The binder covers a surface of strands, helices and loops on the putative pre-16S rRNA nuclease of Pseudomonas fluorescens, where hydrophobic patches lie among charged side chains. It is a 63-residue minibinder that meets this target with two helices. Every structure and effect described here is predicted, and none rests on a binding measurement.

Target sequence: MALRLILGFDYGTKQIGVAVGQVITGQARELCTLKAQNGVPDWNQVEALIKEWKPDAVVVGLPLNMDGTPSEMCARAEKFARRLNGRFNLPFYTHDERLTTFEAKGERLVRGGQKGSYRDNPVDAIAAALLLQGWLDENTALFES

Starting binder: SEELRRIIDILNKASSIFFYTMSGEAYKIEDEELSDKVISFTEKIHSKMLKFIFKLEEILAAQ

The predicted pose of the binder on its target:
């Protein structure tokens, strides 16, 4: 399977951050934020993204607790990944968010109740870009075809 | 080409600044419906910029 373009998702029950990664450059970029109601996005919007970008795979972040135990959100994130796979016939991967979330360029995306609304508003899309970037950096062997 | 790389660099900086600053300001809007509209417009423009950047990267890689 030749991977060219990948979508990354930072899953949440109210918002889902989306990023896009281009394999040829090895770079991930913030794309958008999807609204969700109790963890359910508008699947028409998700389908529109898939049709527009035609990714070869998707990556979903796993929000592990800092001690490595699964958070309540991990099960929901994995379910979201399986729904992407089932609806769009796309391979999916999961990625541990703990370290890559903290290595943003001085930005702190993990803190609730952040200061400075301008830096905080695209938090979900930034988190998606950071997790996708981490995944790209760690999985270069998958791009050797 | 060096010229194409410079254009890509400009577009990358422009798209990043645009996305972060516009999203940040939109979030400060108290009218939630208006805030959502500004965010939506921001994301549409940003998406087009990214598509352009990705096409240019493919062209550069083919050279």
């Amino acid at each position: 399977m030749a991977l060219r373009l990948i979508l990354g998702f930072d899953y949440g029950t109210k918002q889902i951050g989306v990023a896009v990664g281009q394999v040829i450059t090895g770079q991930a970029r913030e794309l958008c934020t999807l609204k969700a109601q109790n963890g359910v996005p508008d699947w028409n919007q998700v389908e529109a993204l898939i049709k527009e970008w035609k990714p070869d795979a998707v990556v979903v972040g796993l929000p592990l607790n800092m001690d490595g135990t699964p958070s309540e959100m991990c099960a929901r994130a994995e379910k979201f990944a399986r729904r992407l796979n089932g609806r769009f016939n796309l391979p999916f991967y999961t990625h541990d968010e703990r370290l890559t979330t903290f290595e943003a360029k001085g930005e702190r995306l993990v803190r609730g109740g952040q200061k400075g609304s301008y830096r905080d508003n695209p938090v979900d899309a930034i988190a998606a870009a950071l997790l996708l970037q981490g995944w790209l950096d760690e999985n270069t062997a998958l791009f050797e075809s | 080409s060096e010229e194409l790389r410079r254009i890509i660099d400009i577009l990358n900086k422009a798209s990043s600044i645009f996305f972060y600053t516009m999203s940040g300001e939109a979030y400060k809007i108290e009218d939630e419906e208006l805030s959502d509209k500004v965010i939506s417009f921001t994301e549409k423009i940003h998406s087009k910029m990214l598509k352009f950047i990705f096409k240019l990267e493919e062209i550069l890689a083919a050279q």

At the start, binder helix 1 lies against target residues including Arg29, Glu30 and Pro122. Helix 2 runs past the target's Cys32, Glu52 and Trp53 toward a loop carrying Ile24 and Thr25. Each step mutates the running best and is compared with it, and only an improvement is carried forward.

Might the Glu57→Asn variant be expected to bind the target more poorly? No; it should bind better. Near the end of helix 2, glutamate rests against the target's Thr25. The shorter, neutral asparagine keeps that contact and adds a hydrogen bond to target Gln22, a plausible source of the gain. Binder Glu58 also replaces Ala61 against target Ile24. Asn57 joins the running best.

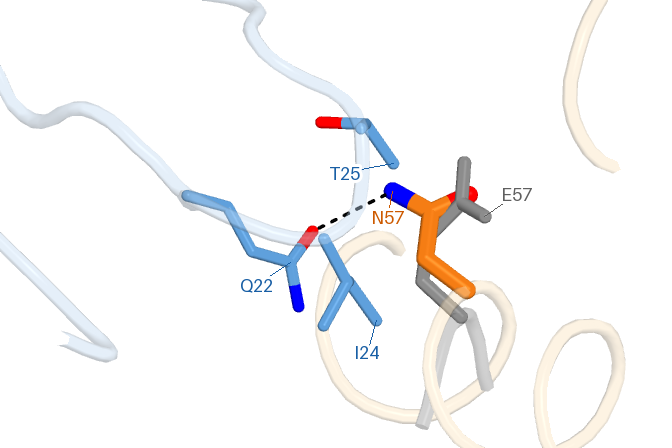
Glu57→Asn beside target Gln22, Ile24 and Thr25, with the old side chain gray, the new one orange and target residues blue. Dashes in these pictures mark polar contacts in a single prediction; the description keeps to bonds found in a majority of the models.

Is the Glu43→Ser variant going to bind the target worse? Yes, worse, as modelled. Glu43, in helix 2, lies against the target's Cys32 and hydrogen-bonds to the backbone of its Thr33. Serine seems too short to do either, and the salt bridge from binder Asp36 to target Lys35 disappears too.

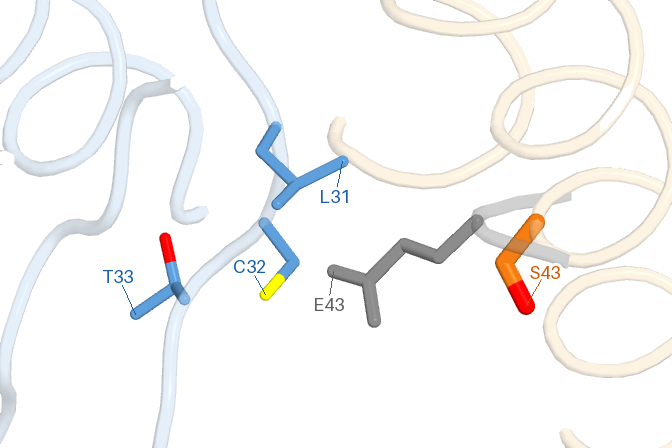
Glu43→Ser beside target Leu31, Cys32 and Thr33.

Up, down, or flat: predicted binding after Ser35→Arg/Asn57→Lys? Far down. In helix 2, Ser35 only grazes target Arg119, while Asn57 holds its bond to target Gln22. The variant cannot be placed reliably on the target, so there are no new contacts to explain the drop or divide the blame.

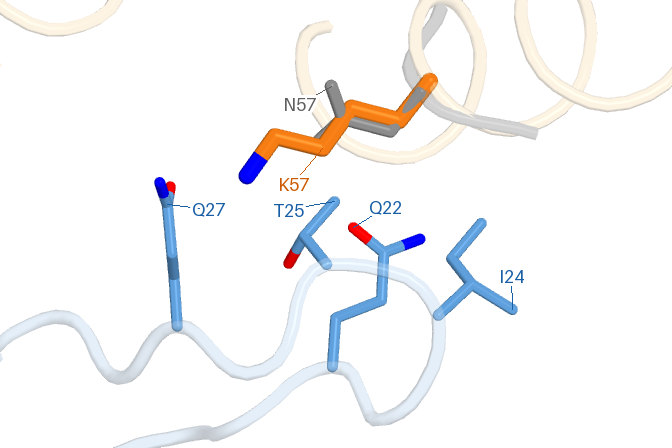
Asn57→Lys, laid onto the earlier design's pose, near target Gln22, Thr25 and Gln27.

May I ask whether Tyr20→Lys/Asn57→Lys is bad news for binding? Yes, the prediction is very bad news. In the running best, Tyr20 of helix 1 touches target Pro122 and bonds to the backbone of target Arg108 and Gly113. Lysine gives these up and brings a positive charge close to target Arg111, which probably repels it. Lys57 trades the bond with target Gln22 for one with target Gln27, so both mutations may contribute.

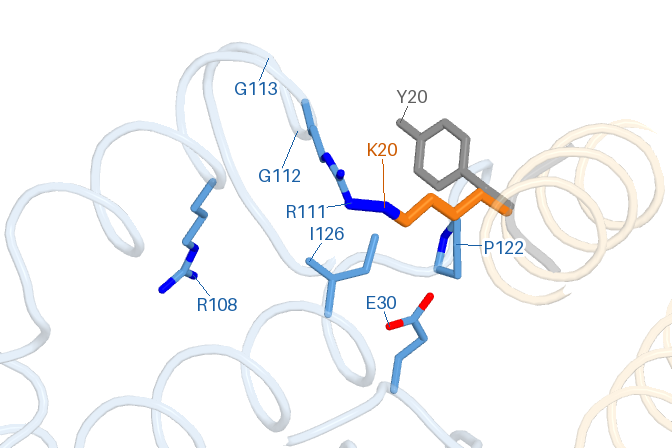
Tyr20→Lys among target Arg108, Arg111, Gly113, Pro122 and Ile126.

With Ser47→Val/Glu58→Ser, is binding tightened or loosened? Loosened, by the look of the prediction. Valine, midway along helix 2, touches target Trp53 but lacks the hydroxyl that bonds to target Glu52. Ser58 gives up target Ile24, which binder Ala61 takes back. Either lost interaction could matter.

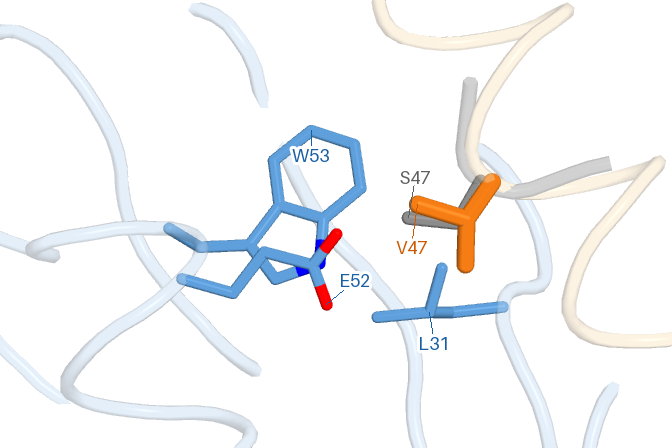
Ser47→Val beside target Leu31, Glu52 and Trp53.

Would you rate Asn12→Asp/Ser15→Trp as positive, negative, or null for predicted affinity? Strongly negative, most likely. Both original helix 1 residues hydrogen-bond to target Arg29. Aspartate makes a salt bridge there, but tryptophan finds no stable partner. Binder Phe19 and Tyr20 also lose target Pro122, suggesting that the pair of mutations unsettles the helix's fit.

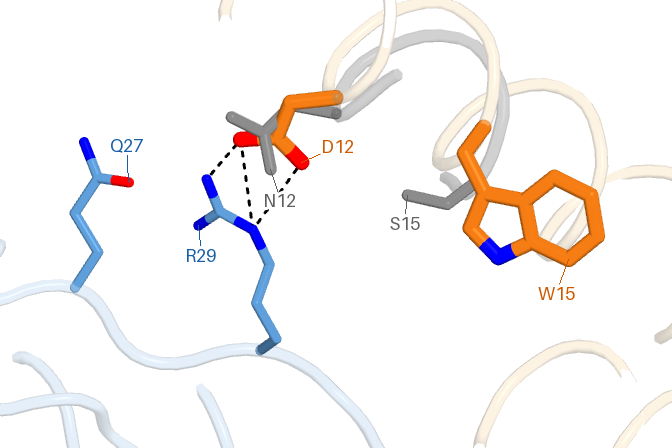
Asn12→Asp/Ser15→Trp near target Gln27 and Arg29.

Might Ser23→Met/Asn57→Gln be expected to make the design bind more poorly? Yes, poorer binding is expected. In helix 1, methionine touches target Pro122 as serine does, gaining no new partner for its size. Gln57 keeps target Thr25 but misses Gln22. Binder Phe19 and His46 also lose target Ala125 and Leu31, respectively.

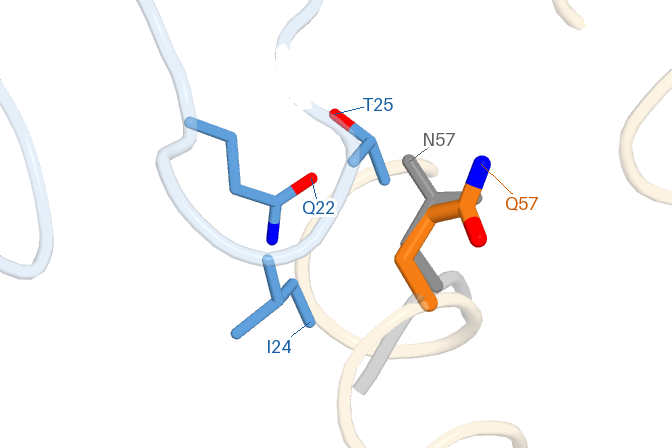
Asn57→Gln near target Gln22, Ile24 and Thr25.

Is the Asn57→His variant going to bind worse? Yes, it is predicted to. Histidine still lies against target Thr25, but the bond to target Gln22 goes, as does binder Glu58's contact with target Ile24. The ring can form hydrogen bonds, yet apparently cannot place them where the small amide does.

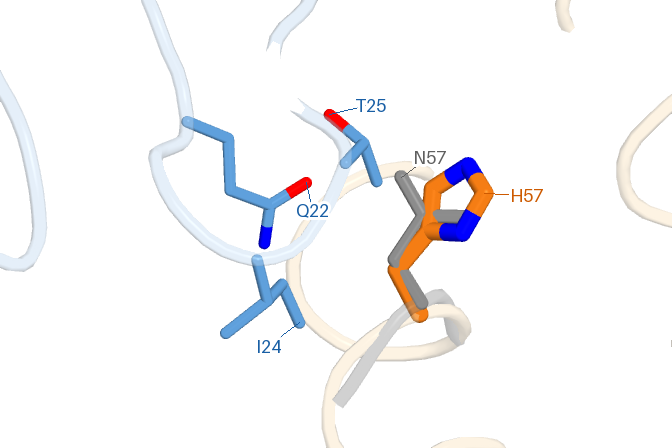
Asn57→His near target Gln22, Ile24 and Thr25.

Up, down, or flat: computed binding after Asn57→Gln alone? Down. Glutamine offers the same amide on a chain one carbon longer. It keeps target Thr25 but loses the Gln22 bond, and binder Glu58 leaves target Ile24. With the mutation isolated, reach appears to matter even when the chemical group stays the same.

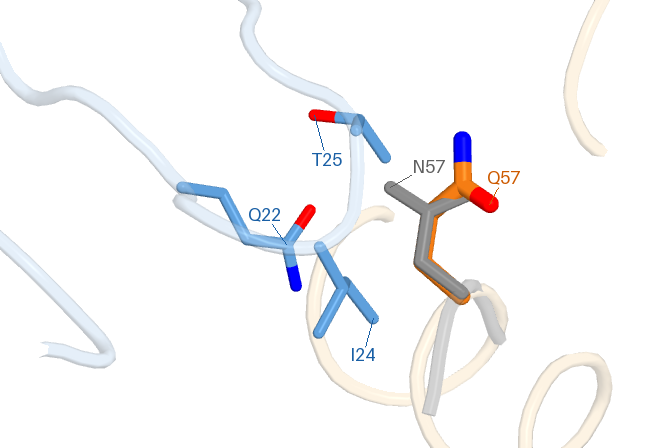
Asn57→Gln with target Gln22, Ile24 and Thr25.

Is Asn12→Asp/Asn57→Glu, if you don't mind my asking, bad news for binding? Yes, bad news is predicted. Asp12 forms a salt bridge with target Arg29, but binder Ser15 loses its bond to that arginine. Position 57 returns to its starting glutamate and gives up target Gln22. The new charge pair does not seem to repay these losses.

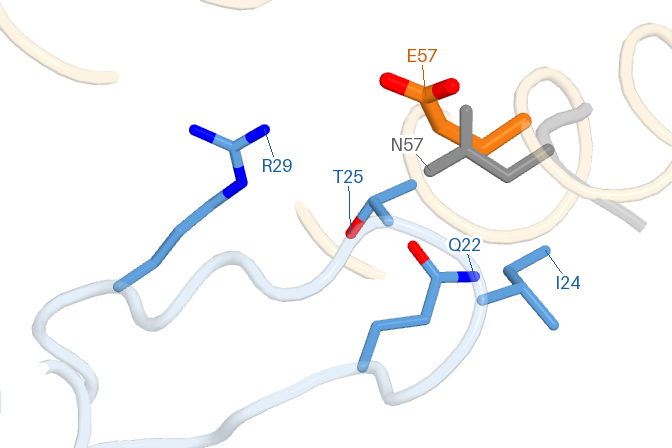
Asn57→Glu with target Gln22, Ile24, Thr25 and Arg29.

With Glu43→Leu/Lys51→Tyr, is binding tightened or loosened? Loosened, as modelled. Both helix 2 positions keep some packing, leucine against target Cys32 and tyrosine against target Trp53. However, the hydrogen bond to the target's Thr33 backbone and the salt bridge to its Glu52 vanish, suggesting that packing alone is a poor substitute along this stretch.

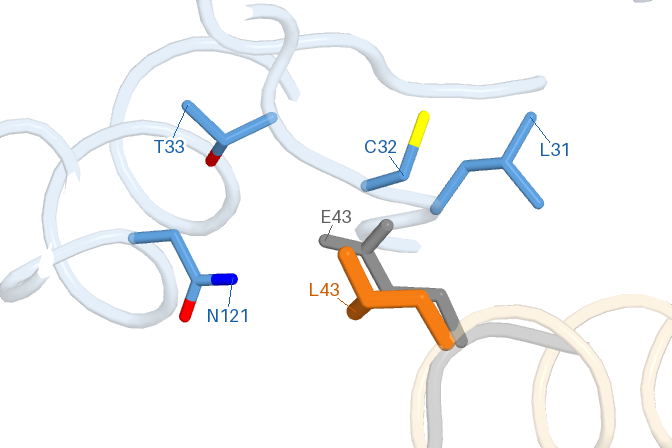
Glu43→Leu beside target Leu31, Cys32, Thr33 and Asn121.

Is Phe54→Tyr positive, negative, or null for predicted affinity? Negative, most likely. Phe54, in helix 2, sits in a largely hydrophobic patch formed by target Leu5, Val20, Gln22 and Trp53. Tyrosine keeps these neighbours and adds a bond to the target's Val20 backbone, while binder Lys51 gains one to the backbone of target Glu52. The contacts do not explain the decline, though burying a hydroxyl may cost more than its bond returns.

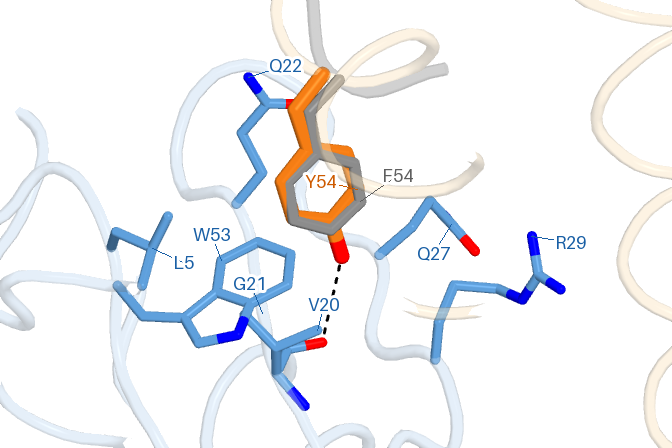
Phe54→Tyr among target Leu5, Val20, Gln22 and Trp53.

Might the His46→Val/Ser47→His variant bind more poorly? Yes, poorer binding is expected. His47 keeps a bond to target Glu52 and adds packing against target Leu31 and Trp53. Next door in helix 2, valine loses His46's bond to the target's Glu30 backbone, and binder Tyr20 and Tyr27 each shed some packing. The losses may outweigh the added contact.

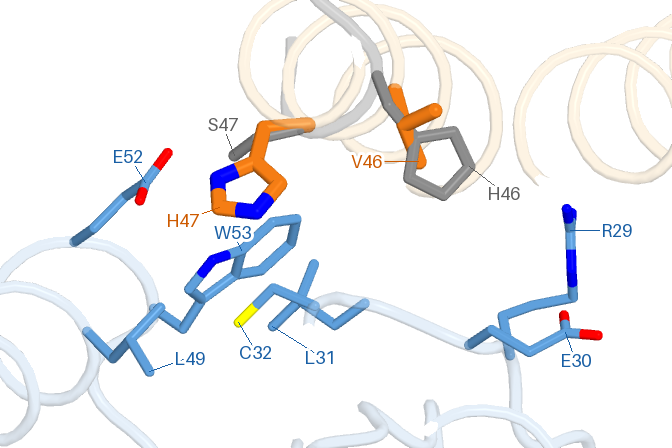
His46→Val/Ser47→His beside target Glu30, Leu31, Glu52 and Trp53.

Is the Ser15→Gln/Phe19→Tyr variant going to bind worse? Yes, it is predicted to bind far worse. Glutamine preserves the bond to target Arg29. Tyr19 keeps target Glu30 but loses Pro122 and Ala125, and binder Ser23 also leaves that proline. A hydroxyl may fit poorly at this nonpolar spot, though the two helix 1 mutations are not tested separately.

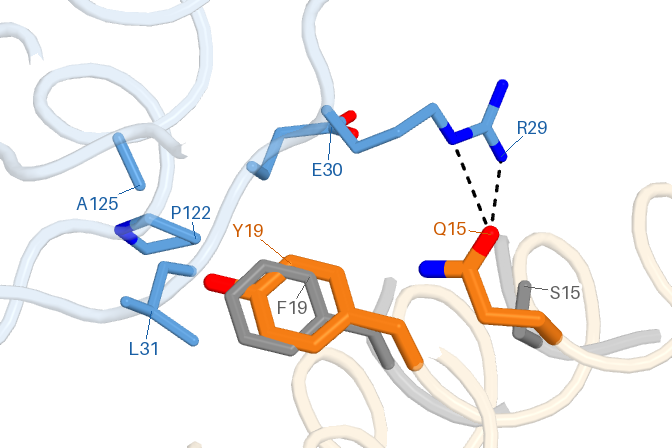
Ser15→Gln/Phe19→Tyr near target Arg29, Glu30, Pro122 and Ala125.

Up, down, or flat: expected binding after Leu50→Trp? Sharply down. Leucine, in helix 2, rests on target Arg29. Tryptophan keeps that contact, reaches target Trp53 and bonds to the target's Glu30 backbone. However, binder Ser15 loses target Arg29 and binder Glu58 loses target Ile24, so the large ring may be crowding the interface and disturbing both helices.

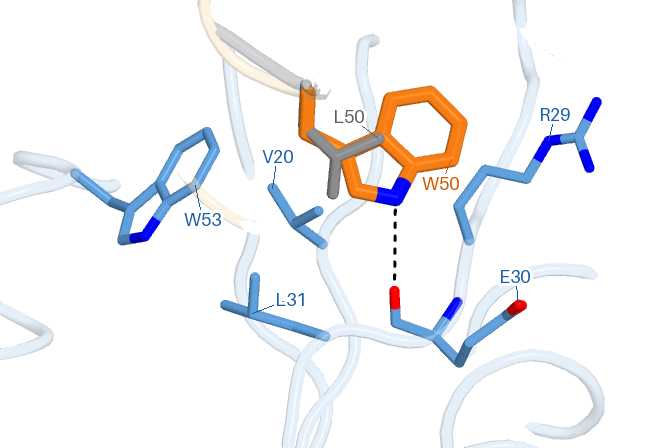
Leu50→Trp among target Arg29, Glu30, Leu31 and Trp53.

May I ask whether Ala61→Trp is bad news for binding? No, the prediction is neither good nor bad. Alanine, at the tip of helix 2, only brushes target Ile24. Tryptophan settles against it while binder Glu58 lets go, which may be an even exchange. The running best still carries only Glu57→Asn.

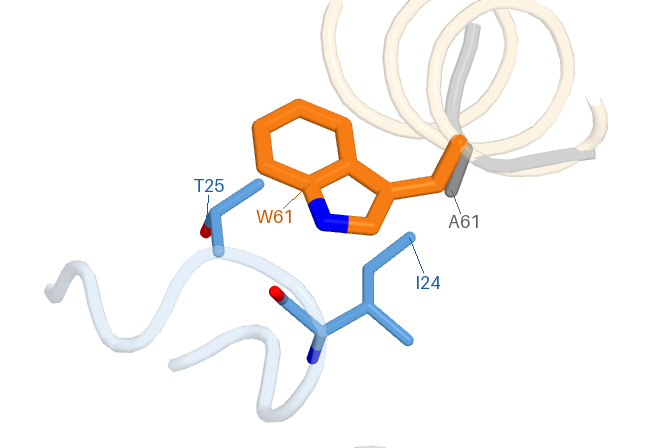
Ala61→Trp beside target Ile24 and Thr25.

With Gly24→Asp/Lys28→Glu, is binding tightened or loosened? Tightened, by the look of the prediction. In helix 1, aspartate forms a salt bridge with target Arg108, where glycine has no side chain to offer. Lys28 sits close to the like charge of target Lys115; glutamate removes that pairing without making a lasting contact itself. Added attraction, relieved repulsion or both could help, and both mutations enter the running best.

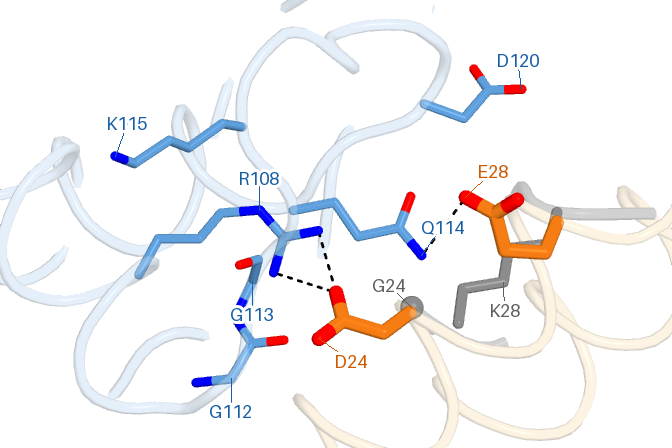
Gly24→Asp/Lys28→Glu near target Arg108, Gln114, Lys115 and Asp120.

Would you rate Tyr20→Ala/Tyr27→Thr as positive, negative, or null for predicted affinity? Positive, most likely. Ala20 keeps target Arg111 while giving up Glu30, Pro122 and Ile126. Thr27 leaves target Asn121 and Pro122 but stays against Arg119, bonding to it through the binder's backbone. Binder Ser16 gains a bond to target Arg111, and binder His46 now packs against target Glu30. Smaller side chains may let helix 1 settle better, though neither can be credited alone. Both are carried forward.

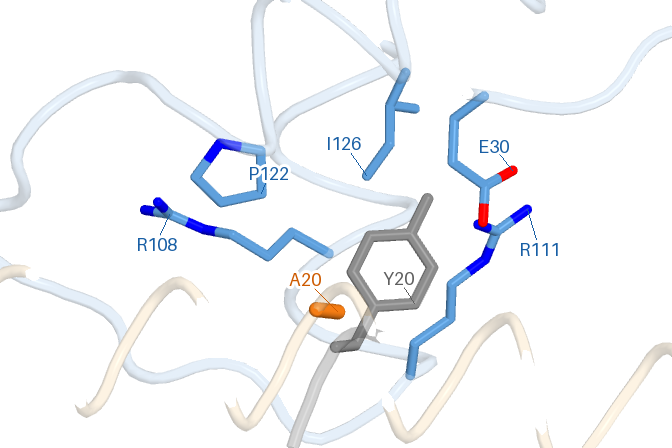
Tyr20→Ala among target Glu30, Arg111, Pro122 and Ile126.

Might the Leu50→Ile/Ala61→Ser variant be expected to bind more poorly? No; binding should be similar. Isoleucine keeps target Arg29 and Leu31 and adds Trp53, while serine, like alanine, hardly reaches target Ile24. Gains at binder His46 and Phe54 may be offset by hydrogen bonds lost at binder Ser16 and Thr27. Neither mutation is kept.

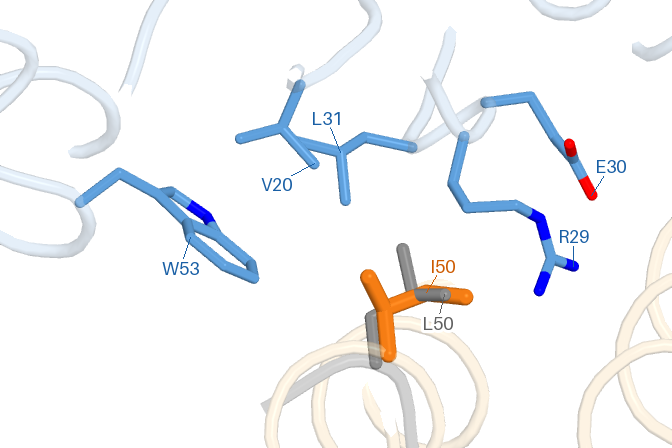
Leu50→Ile among target Arg29, Leu31 and Trp53.

The best design overall carries Tyr20→Ala/Gly24→Asp/Tyr27→Thr/Lys28→Glu/Glu57→Asn. It is predicted to bind far better than the starting binder, and its interface is modelled with confidence.

Final binder: SEELRRIIDILNKASSIFFATMSDEATEIEDEELSDKVISFTEKIHSKMLKFIFKLNEILAAQ

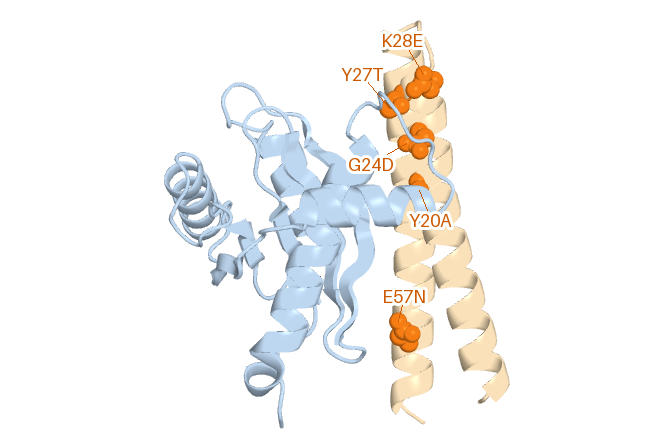
The whole final complex, with the target pale blue, the binder pale orange and side chains that differ from the start as orange spheres.

Along binder helix 1, the predictions favor Asn12 and Ser15 as hydrogen-bond partners for target Arg29, and Phe19 against target Pro122 and Ala125. They favor the acidic pair Asp24 and Glu28 near the target's basic Arg108 and Lys115, and the small pair Ala20 and Thr27 over two tyrosines.

Along helix 2, they favor a medium-sized aliphatic residue at 50, phenylalanine at 54 in the hydrophobic patch, and asparagine at 57, the only residue tried there that is seen to bond to target Gln22. They also favor keeping binder Glu43 and His46 bonded to the target's backbone, and binder Ser47 and Lys51 paired with target Glu52. Position 61 appears tolerant. The evidence for 12, 15, 19, 46, 47 and 51 comes from paired mutations, so it is less certain.

The predictions argue against lysine at binder position 20 beside target Arg111, tryptophan at 15 or 50, and an added ring hydroxyl at 19 or 54, although only the mutations at 50 and 54 are tested alone. On this surface they favor side chains matched in reach, size and charge over those that simply touch more of the target.